Side-chain replacements in a nanobody against a Fructobacillus KTSC domain protein

The starting design was a 123-residue nanobody (VHH), modelled with its framework and CDR loops set against a helical face of a KTSC domain-containing protein from Fructobacillus fructosus. All structures and binding outcomes here were computed, and none was measured. Numbering runs sequentially along each chain, without an antibody scheme.

Target sequence: MEWISMFSSNIDAAAFDDNDHSLYIRFKSGSVYQYPNTDKQIYHGLLNAGSKGSYHAAFIKNRTYIKIS

Starting nanobody: QVQLVETGGGLVQAGGSLRLSCVASGGTFRISMEGWFRQAPGKERDFVAGINVGDGKTYYQDSVKGRFTISRDNAKNTVYLQMNSLKPEDTAVYYCKALASPLSDPRNNFDVWGRGTLVTVSS

Here is the predicted structure of the unmutated complex.
């Protein structure tokens, strides 16, 4: 699983684990969230979004999650 | 089971308008978020617009703000994308996307995609 750094005011990096089909987001605060059962195209959409924050609010924020840290 | 079907694509000249529709059906489910992505030839599928079904808040990719409007008719389980001031750069297959969960297990969310509808904007 590889972490990709992002240009965003709130999001530091994201990763996708093909083994468990989870999206991981690390925020600049240091918090890390796991979003299980997430289509990999949601991860690719975040990487390609012009506005990471708007994308997160639209397609990530309301998903079932596990806060890891 | 859950199906999303897009309609409204077609050929339009630059400066023109189109309205896409996406109807959700099949089975017992709740949609919490819905939106549109698009895929131009040789590119990855990219975010266009989204709507939170519960509170109606909308979100847009910067390149479409002010030109595209997403809305939803909750009674019809239908999301719309009004596309105005179309540019050749908007040419893509547009996909409807929903975040859904079974009514019996609302914490088990899953992604549903439509089959796509082609929008071609000629100069």

The binder's framework residues Phe37 and Phe47 lay against target Tyr55 and Phe59, with binder Met33 and Tyr59 nearby on target Ala58. CDR3 covered a more polar area, where binder Arg107 and Asn109 hydrogen-bonded to target Thr64 and binder Asp111 formed a salt bridge with target Arg63. Each mutant carried one binder replacement and was compared with the parent, meaning the best design up to that point.

The binder with Y59V was predicted to be a stronger hit than the starting design. Tyr59, in CDR2, had rested on target Ala57 and Ala58. Valine gave up Ala57 but met Ser54, Tyr55, Ala58 and Phe59, while binder Phe47 gained target Gly45 and Ala49, and binder Phe37 traded Tyr55 for Gln41. The compact side chain probably let this largely nonpolar face settle more snugly. This mutant became the parent.

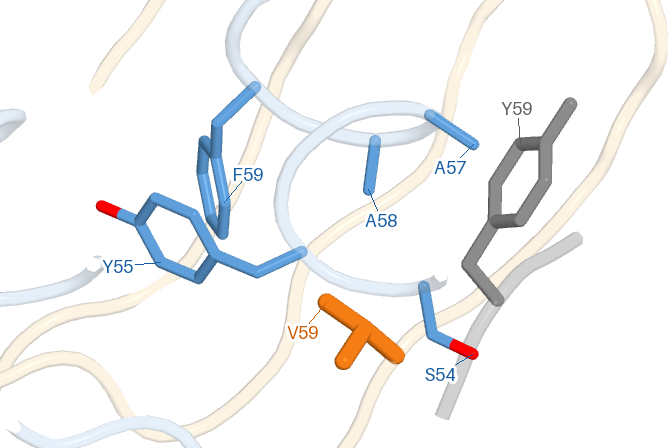
Y59V beside target Ser54, Tyr55, Ala57, Ala58 and Phe59, with the old side chain gray, the new one orange and the target's residues blue. These views use one predicted model apiece and draw its polar contacts as dashes; the discussion ignores those that don't recur across predictions.

S32M was predicted to bind more weakly than the parent. Ser32, in CDR1, only grazed target Asn62. Methionine made fuller contact with it, but binder Phe37 lost target Gln41 and binder Phe47 lost target Gly45. A greasy side chain on a polar amide seemed a poor exchange for that framework packing.

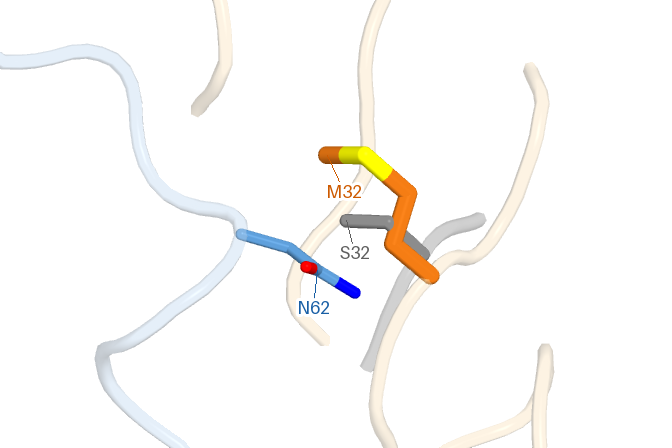
S32M beside target Asn62.

With N109Q, the predicted affinity rose. Asn109, in CDR3, had hydrogen-bonded to both the backbone and side chain of target Thr64. Glutamine kept those bonds, added one to the backbone of Asn62, and lay against Arg63 and Thr64. Its extra methylene apparently carried the same amide far enough to span the loop. The parent was now Y59V/N109Q.

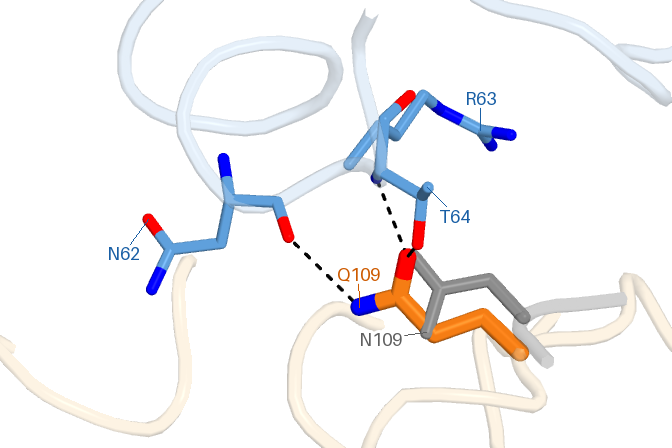
N109Q with target Asn62, Arg63 and Thr64.

Against the parent, G50M likely lost on binding by a wide margin. The binder's Gly50, in CDR2, sat just at the edge of contact with target Ala58 and Phe59. The methionine mutant gave no reliable bound structure, so its contacts could not be read, but the site may have lacked room for a long side chain.

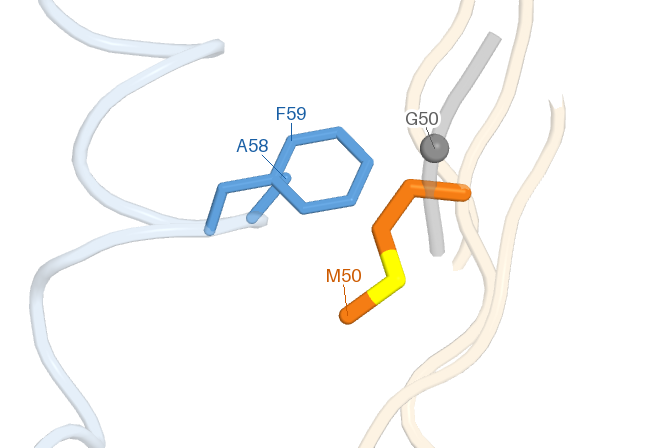
G50M near target Ala58 and Phe59.

The binder with G50R was a far weaker predicted hit than the parent, and it too could not be placed on the target with confidence. Arginine would bring both bulk and charge up to target Ala58 and Phe59. Since uncharged methionine had also fared badly, crowding was the simplest shared explanation.

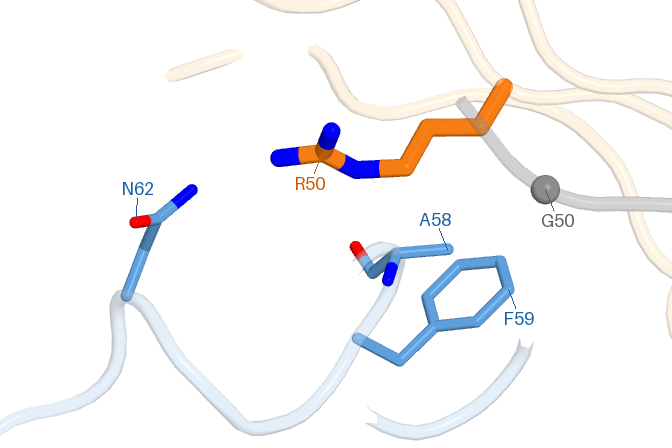
G50R near target Ala58, Phe59 and Asn62.

Q109L was predicted to bind much more weakly than the parent, and no dependable complex emerged. Leucine is close to glutamine in size, but its side chain cannot hydrogen-bond to target Asn62 or Thr64. That suggested the loop needed a polar partner, and that covering it was not enough.

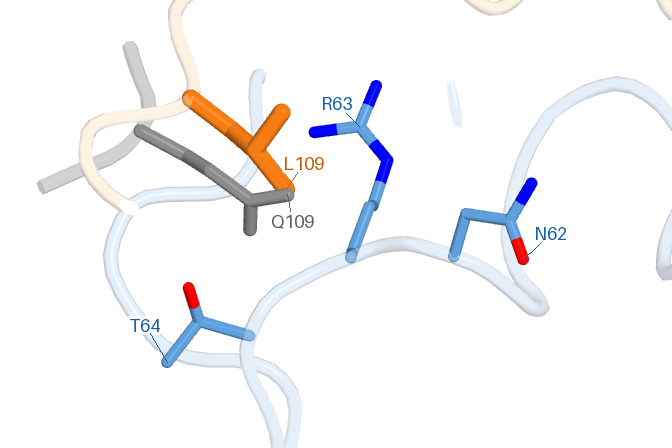
Q109L with target Asn62, Arg63 and Thr64.

With V59I, the computed affinity fell sharply, and the binding mode became uncertain. Valine had nestled among target Ser54, Tyr55, Ala58 and Phe59, and isoleucine adds just one carbon. Size alone could not explain the result, because the larger tyrosine had been accommodated with a different set of contacts. The fit may have depended on valine's exact shape, though no contacts were available to confirm it.

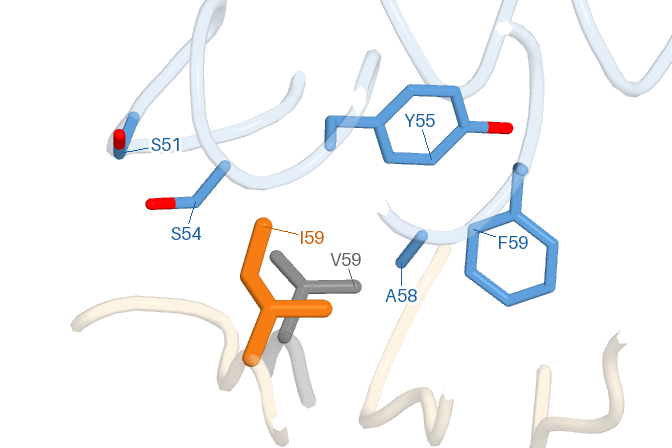
V59I among target Ser51, Ser54, Tyr55, Ala58 and Phe59.

Against the parent, M33N likely won on binding by a wide margin. In the parent's model, Met33 of CDR1 sprawled along the target from Ala58 to Asn62. Asparagine touched only Phe59, but hydrogen-bonded to its backbone. Backbone groups near the end of a helix often lack partners, so a short amide plausibly suited this spot better than a flexible hydrophobe.

The surroundings shifted too. Binder Asn52 gained contact with target Ala58, and binder Asp111 was no longer close to the like charge of target Asp39. Binder Lys97 gave up a salt bridge with Asp39, met target Phe59 and came near the positive Arg63. The predicted gain may therefore have involved more than the new hydrogen bond. The parent became M33N/Y59V/N109Q.

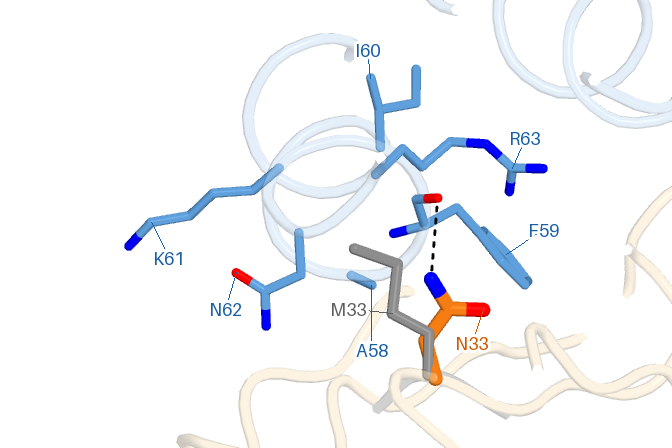
M33N along the target stretch from Ala58 to Arg63.

The binder with L99Y was predicted to be a much weaker hit than the parent. Leu99, in CDR3, leaned on target Arg63. Tyrosine kept that contact and added a hydrogen bond to the Thr64 backbone. However, binder Arg107 lost its own bond to Thr64, and binder Asn52 lost its bond to target Asn62. The larger ring seemed to disrupt an existing network, and easing a like-charge approach between binder Lys57 and target Lys61 did not compensate.

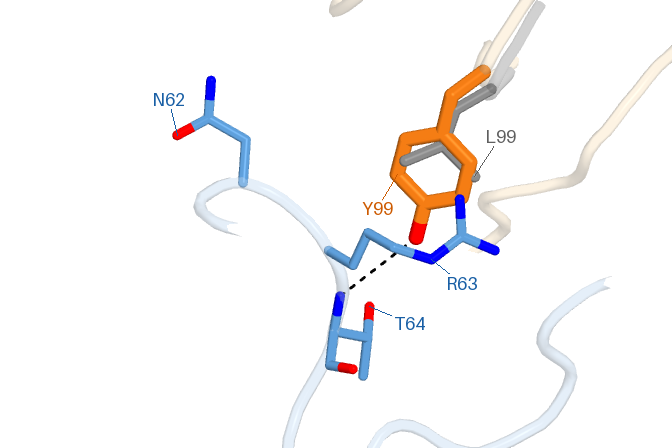
L99Y with target Asn62, Arg63 and Thr64.

D111T was expected to bind far more weakly than the parent, with no trustworthy model of the complex. Asp111, in CDR3, had rested against target Asp39, hydrogen-bonded to its backbone and formed the salt bridge with target Arg63. Neutral threonine could not supply that charge pairing, a likely reason for the drop.

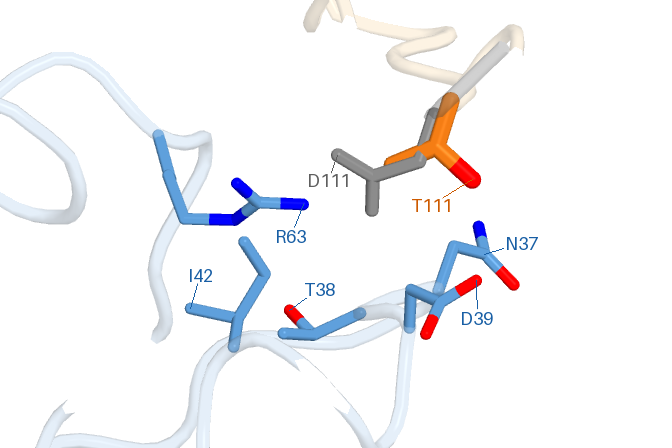
D111T laid onto the parent's pose, with target Asn37, Thr38, Asp39, Ile42 and Arg63.

With Q109Y, the modelled affinity dropped steeply. Tyrosine lay along target Asn62, Arg63 and Thr64 and kept the bond to the Asn62 backbone, but the hydrogen bonds to Thr64 were gone. Binder Ser32 gained contact with Asn62, while binder Asp111 came near the like charge of target Asp39. Asparagine and glutamine had both bonded to Thr64, and leucine could not, which pointed to those bonds as the main job of position 109.

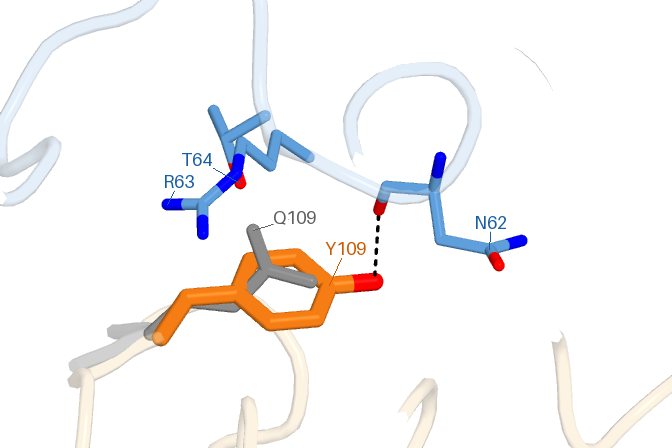
Q109Y against target Asn62, Arg63 and Thr64.

Against the parent, K97L likely lost on binding. Lys97, at the base of CDR3, touched target Ile42 and Phe59, with its charge close to target Arg63. Leucine removed that repulsion but touched only Ile42. The hydrogen bond from binder Asn33 also moved from the backbone of target Phe59 to that of Ala58, and binder Gln109 gained contact with Thr64. Lysine's long reach to Phe59 was apparently worth more than its awkward charge cost.

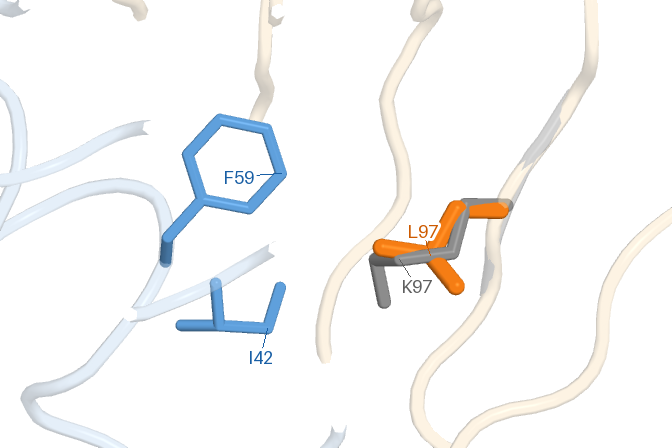
K97L with target Ile42 and Phe59.

The binder with G35A was a much weaker predicted hit than the parent. Gly35, at the end of CDR1, only brushed target Phe59. Alanine's methyl group contacted it directly, but binder Phe37 lost that same residue, binder Phe47 lost target Ala49, and binder Asn52 lost its bond to the target's Ala57 backbone. The methyl probably acted as a wedge, taking up space that Phe59 needed.

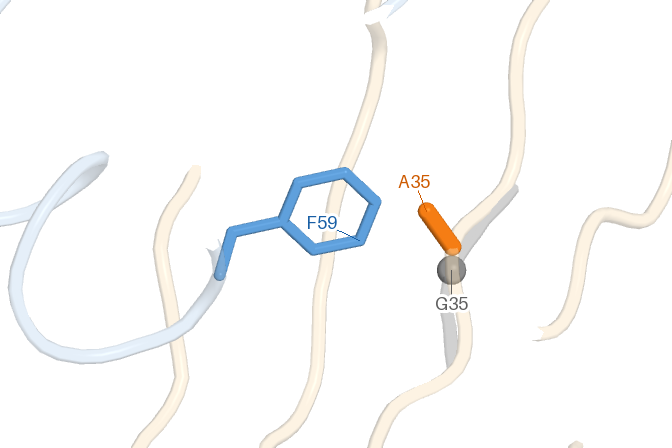
G35A next to target Phe59.

N52H was predicted to bind far more weakly than the parent. Asn52, in CDR2, touched target Ala58 and hydrogen-bonded to Asn62 and the backbone of Ala57. Histidine touched Ala58 and Asn62 but made neither bond. Although polar, its rigid ring presumably could not match the amide's geometry.

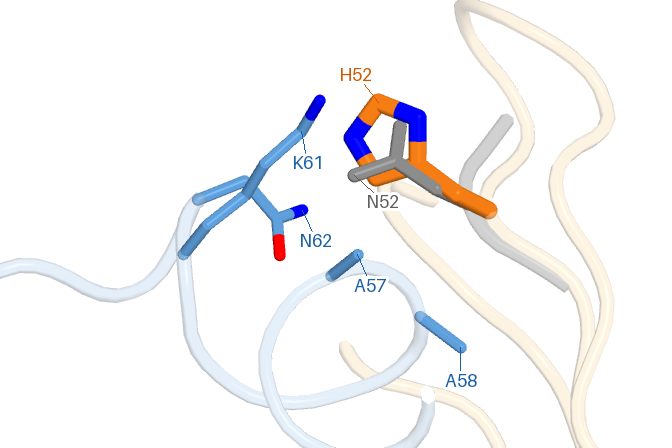
N52H with target Ala57, Ala58, Lys61 and Asn62.

With D111H, the predicted affinity fell a long way, and no convincing bound arrangement was found. Histidine is bulkier than aspartate and, like threonine, has no negative charge to offer target Arg63. Two such different replacements faring alike suggested that the carboxylate mattered, through the salt bridge, the bond to the target's Asp39 backbone, or both.

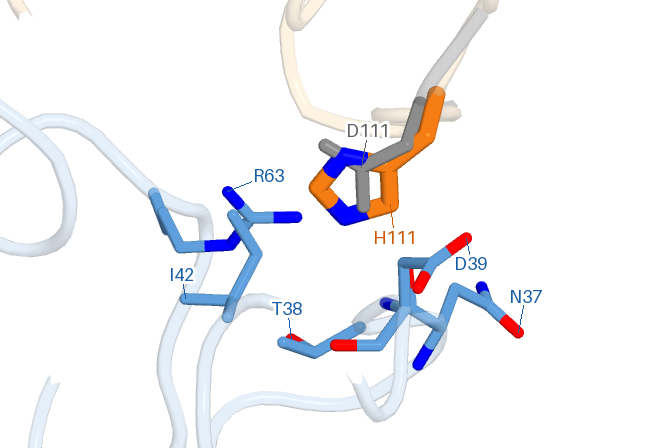
D111H laid onto the parent's pose, with target Asn37, Thr38, Asp39, Ile42 and Arg63.

Against the parent, R107E likely came out behind on binding. This CDR3 residue bonded to target Thr64 through its own backbone, and glutamate preserved that bond despite reversing the charge. The only contact lost was between binder Lys97 and target Phe59. K97L had lost it too, but the contacts did not explain how a change at 107 would have that effect.

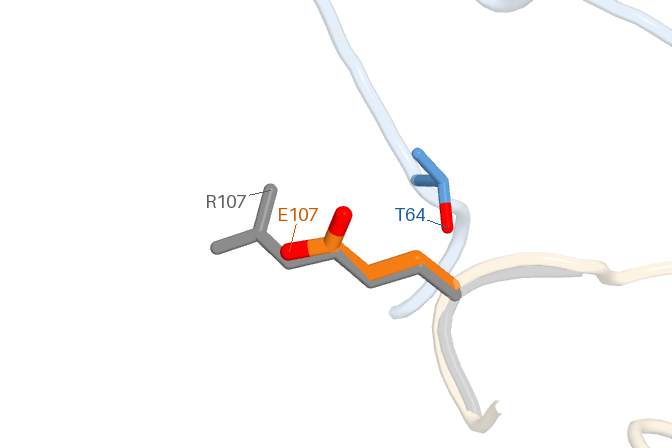
R107E beside target Thr64.

The binder with S32N was predicted to be a hit comparable to the parent. Asparagine skimmed target Asn62 much as serine had, and the only addition was contact between binder Gln109 and target Thr64. This peripheral site seemed to accept either small polar residue more readily than methionine. The parent kept its serine.

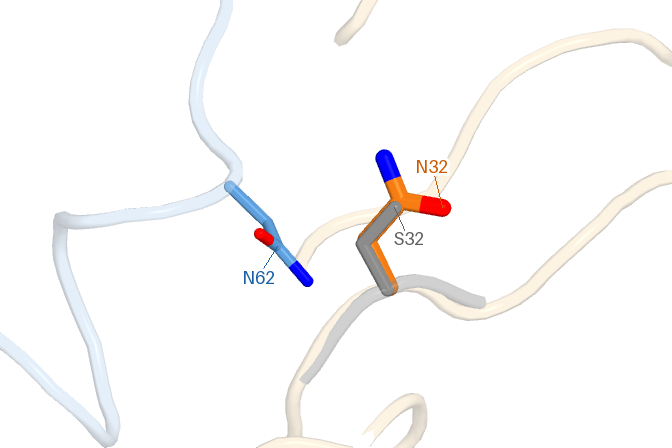
S32N beside target Asn62.

G35V was computed to bind much more weakly than the parent. Like alanine, valine pressed on target Phe59 while binder Phe37 lost contact with it. Binder Asn33 also lost its bond to the Phe59 backbone, and binder Asp46 lost contact with target Asn48. A new bond from binder Asn52 to the target's Ala58 backbone did not make up for this. Both replacements fitted the idea that glycine's value lay in the space it left.

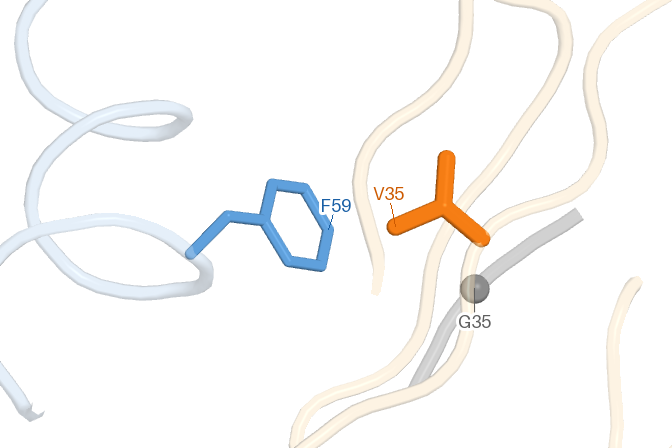
G35V next to target Phe59.

The best design overall was M33N/Y59V/N109Q. It was predicted to bind far more strongly than the starting nanobody, and its interface was modelled with confidence.

Final nanobody: QVQLVETGGGLVQAGGSLRLSCVASGGTFRISNEGWFRQAPGKERDFVAGINVGDGKTVYQDSVKGRFTISRDNAKNTVYLQMNSLKPEDTAVYYCKALASPLSDPRNQFDVWGRGTLVTVSS

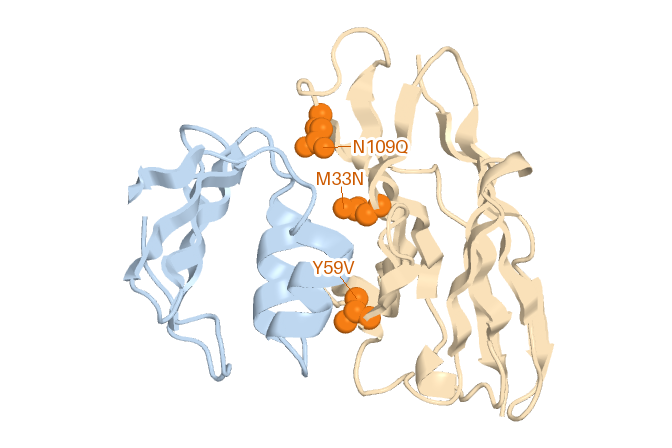
The whole final complex, with the target pale blue, the binder pale orange and the side chains that differ from the start as orange spheres.

On the target's helical face, the predictions favored a close nonpolar fit around Phe59. Binder Phe37 and Phe47 supplied aromatic packing, although neither was varied. Valine suited binder position 59 better than tyrosine or isoleucine, and the long Lys97 reached target Ile42 and Phe59. Glycine was preferred at binder positions 35 and 50, where every added side chain was heavily penalized.

Around that patch, the predictions favored amides of the right length: binder Asn33 for the target's Phe59 backbone, Asn52 for Ala57 and Asn62, and Gln109 for Asn62 and Thr64. Target Arg63 was best served by a carboxylate at binder position 111 and leucine at 99, while arginine beat glutamate at 107 and position 32 accepted a small polar residue. The changes to avoid were filling the glycine sites, removing the charge of binder Asp111, and introducing rings or hydrophobes that added contact at the cost of existing hydrogen bonds.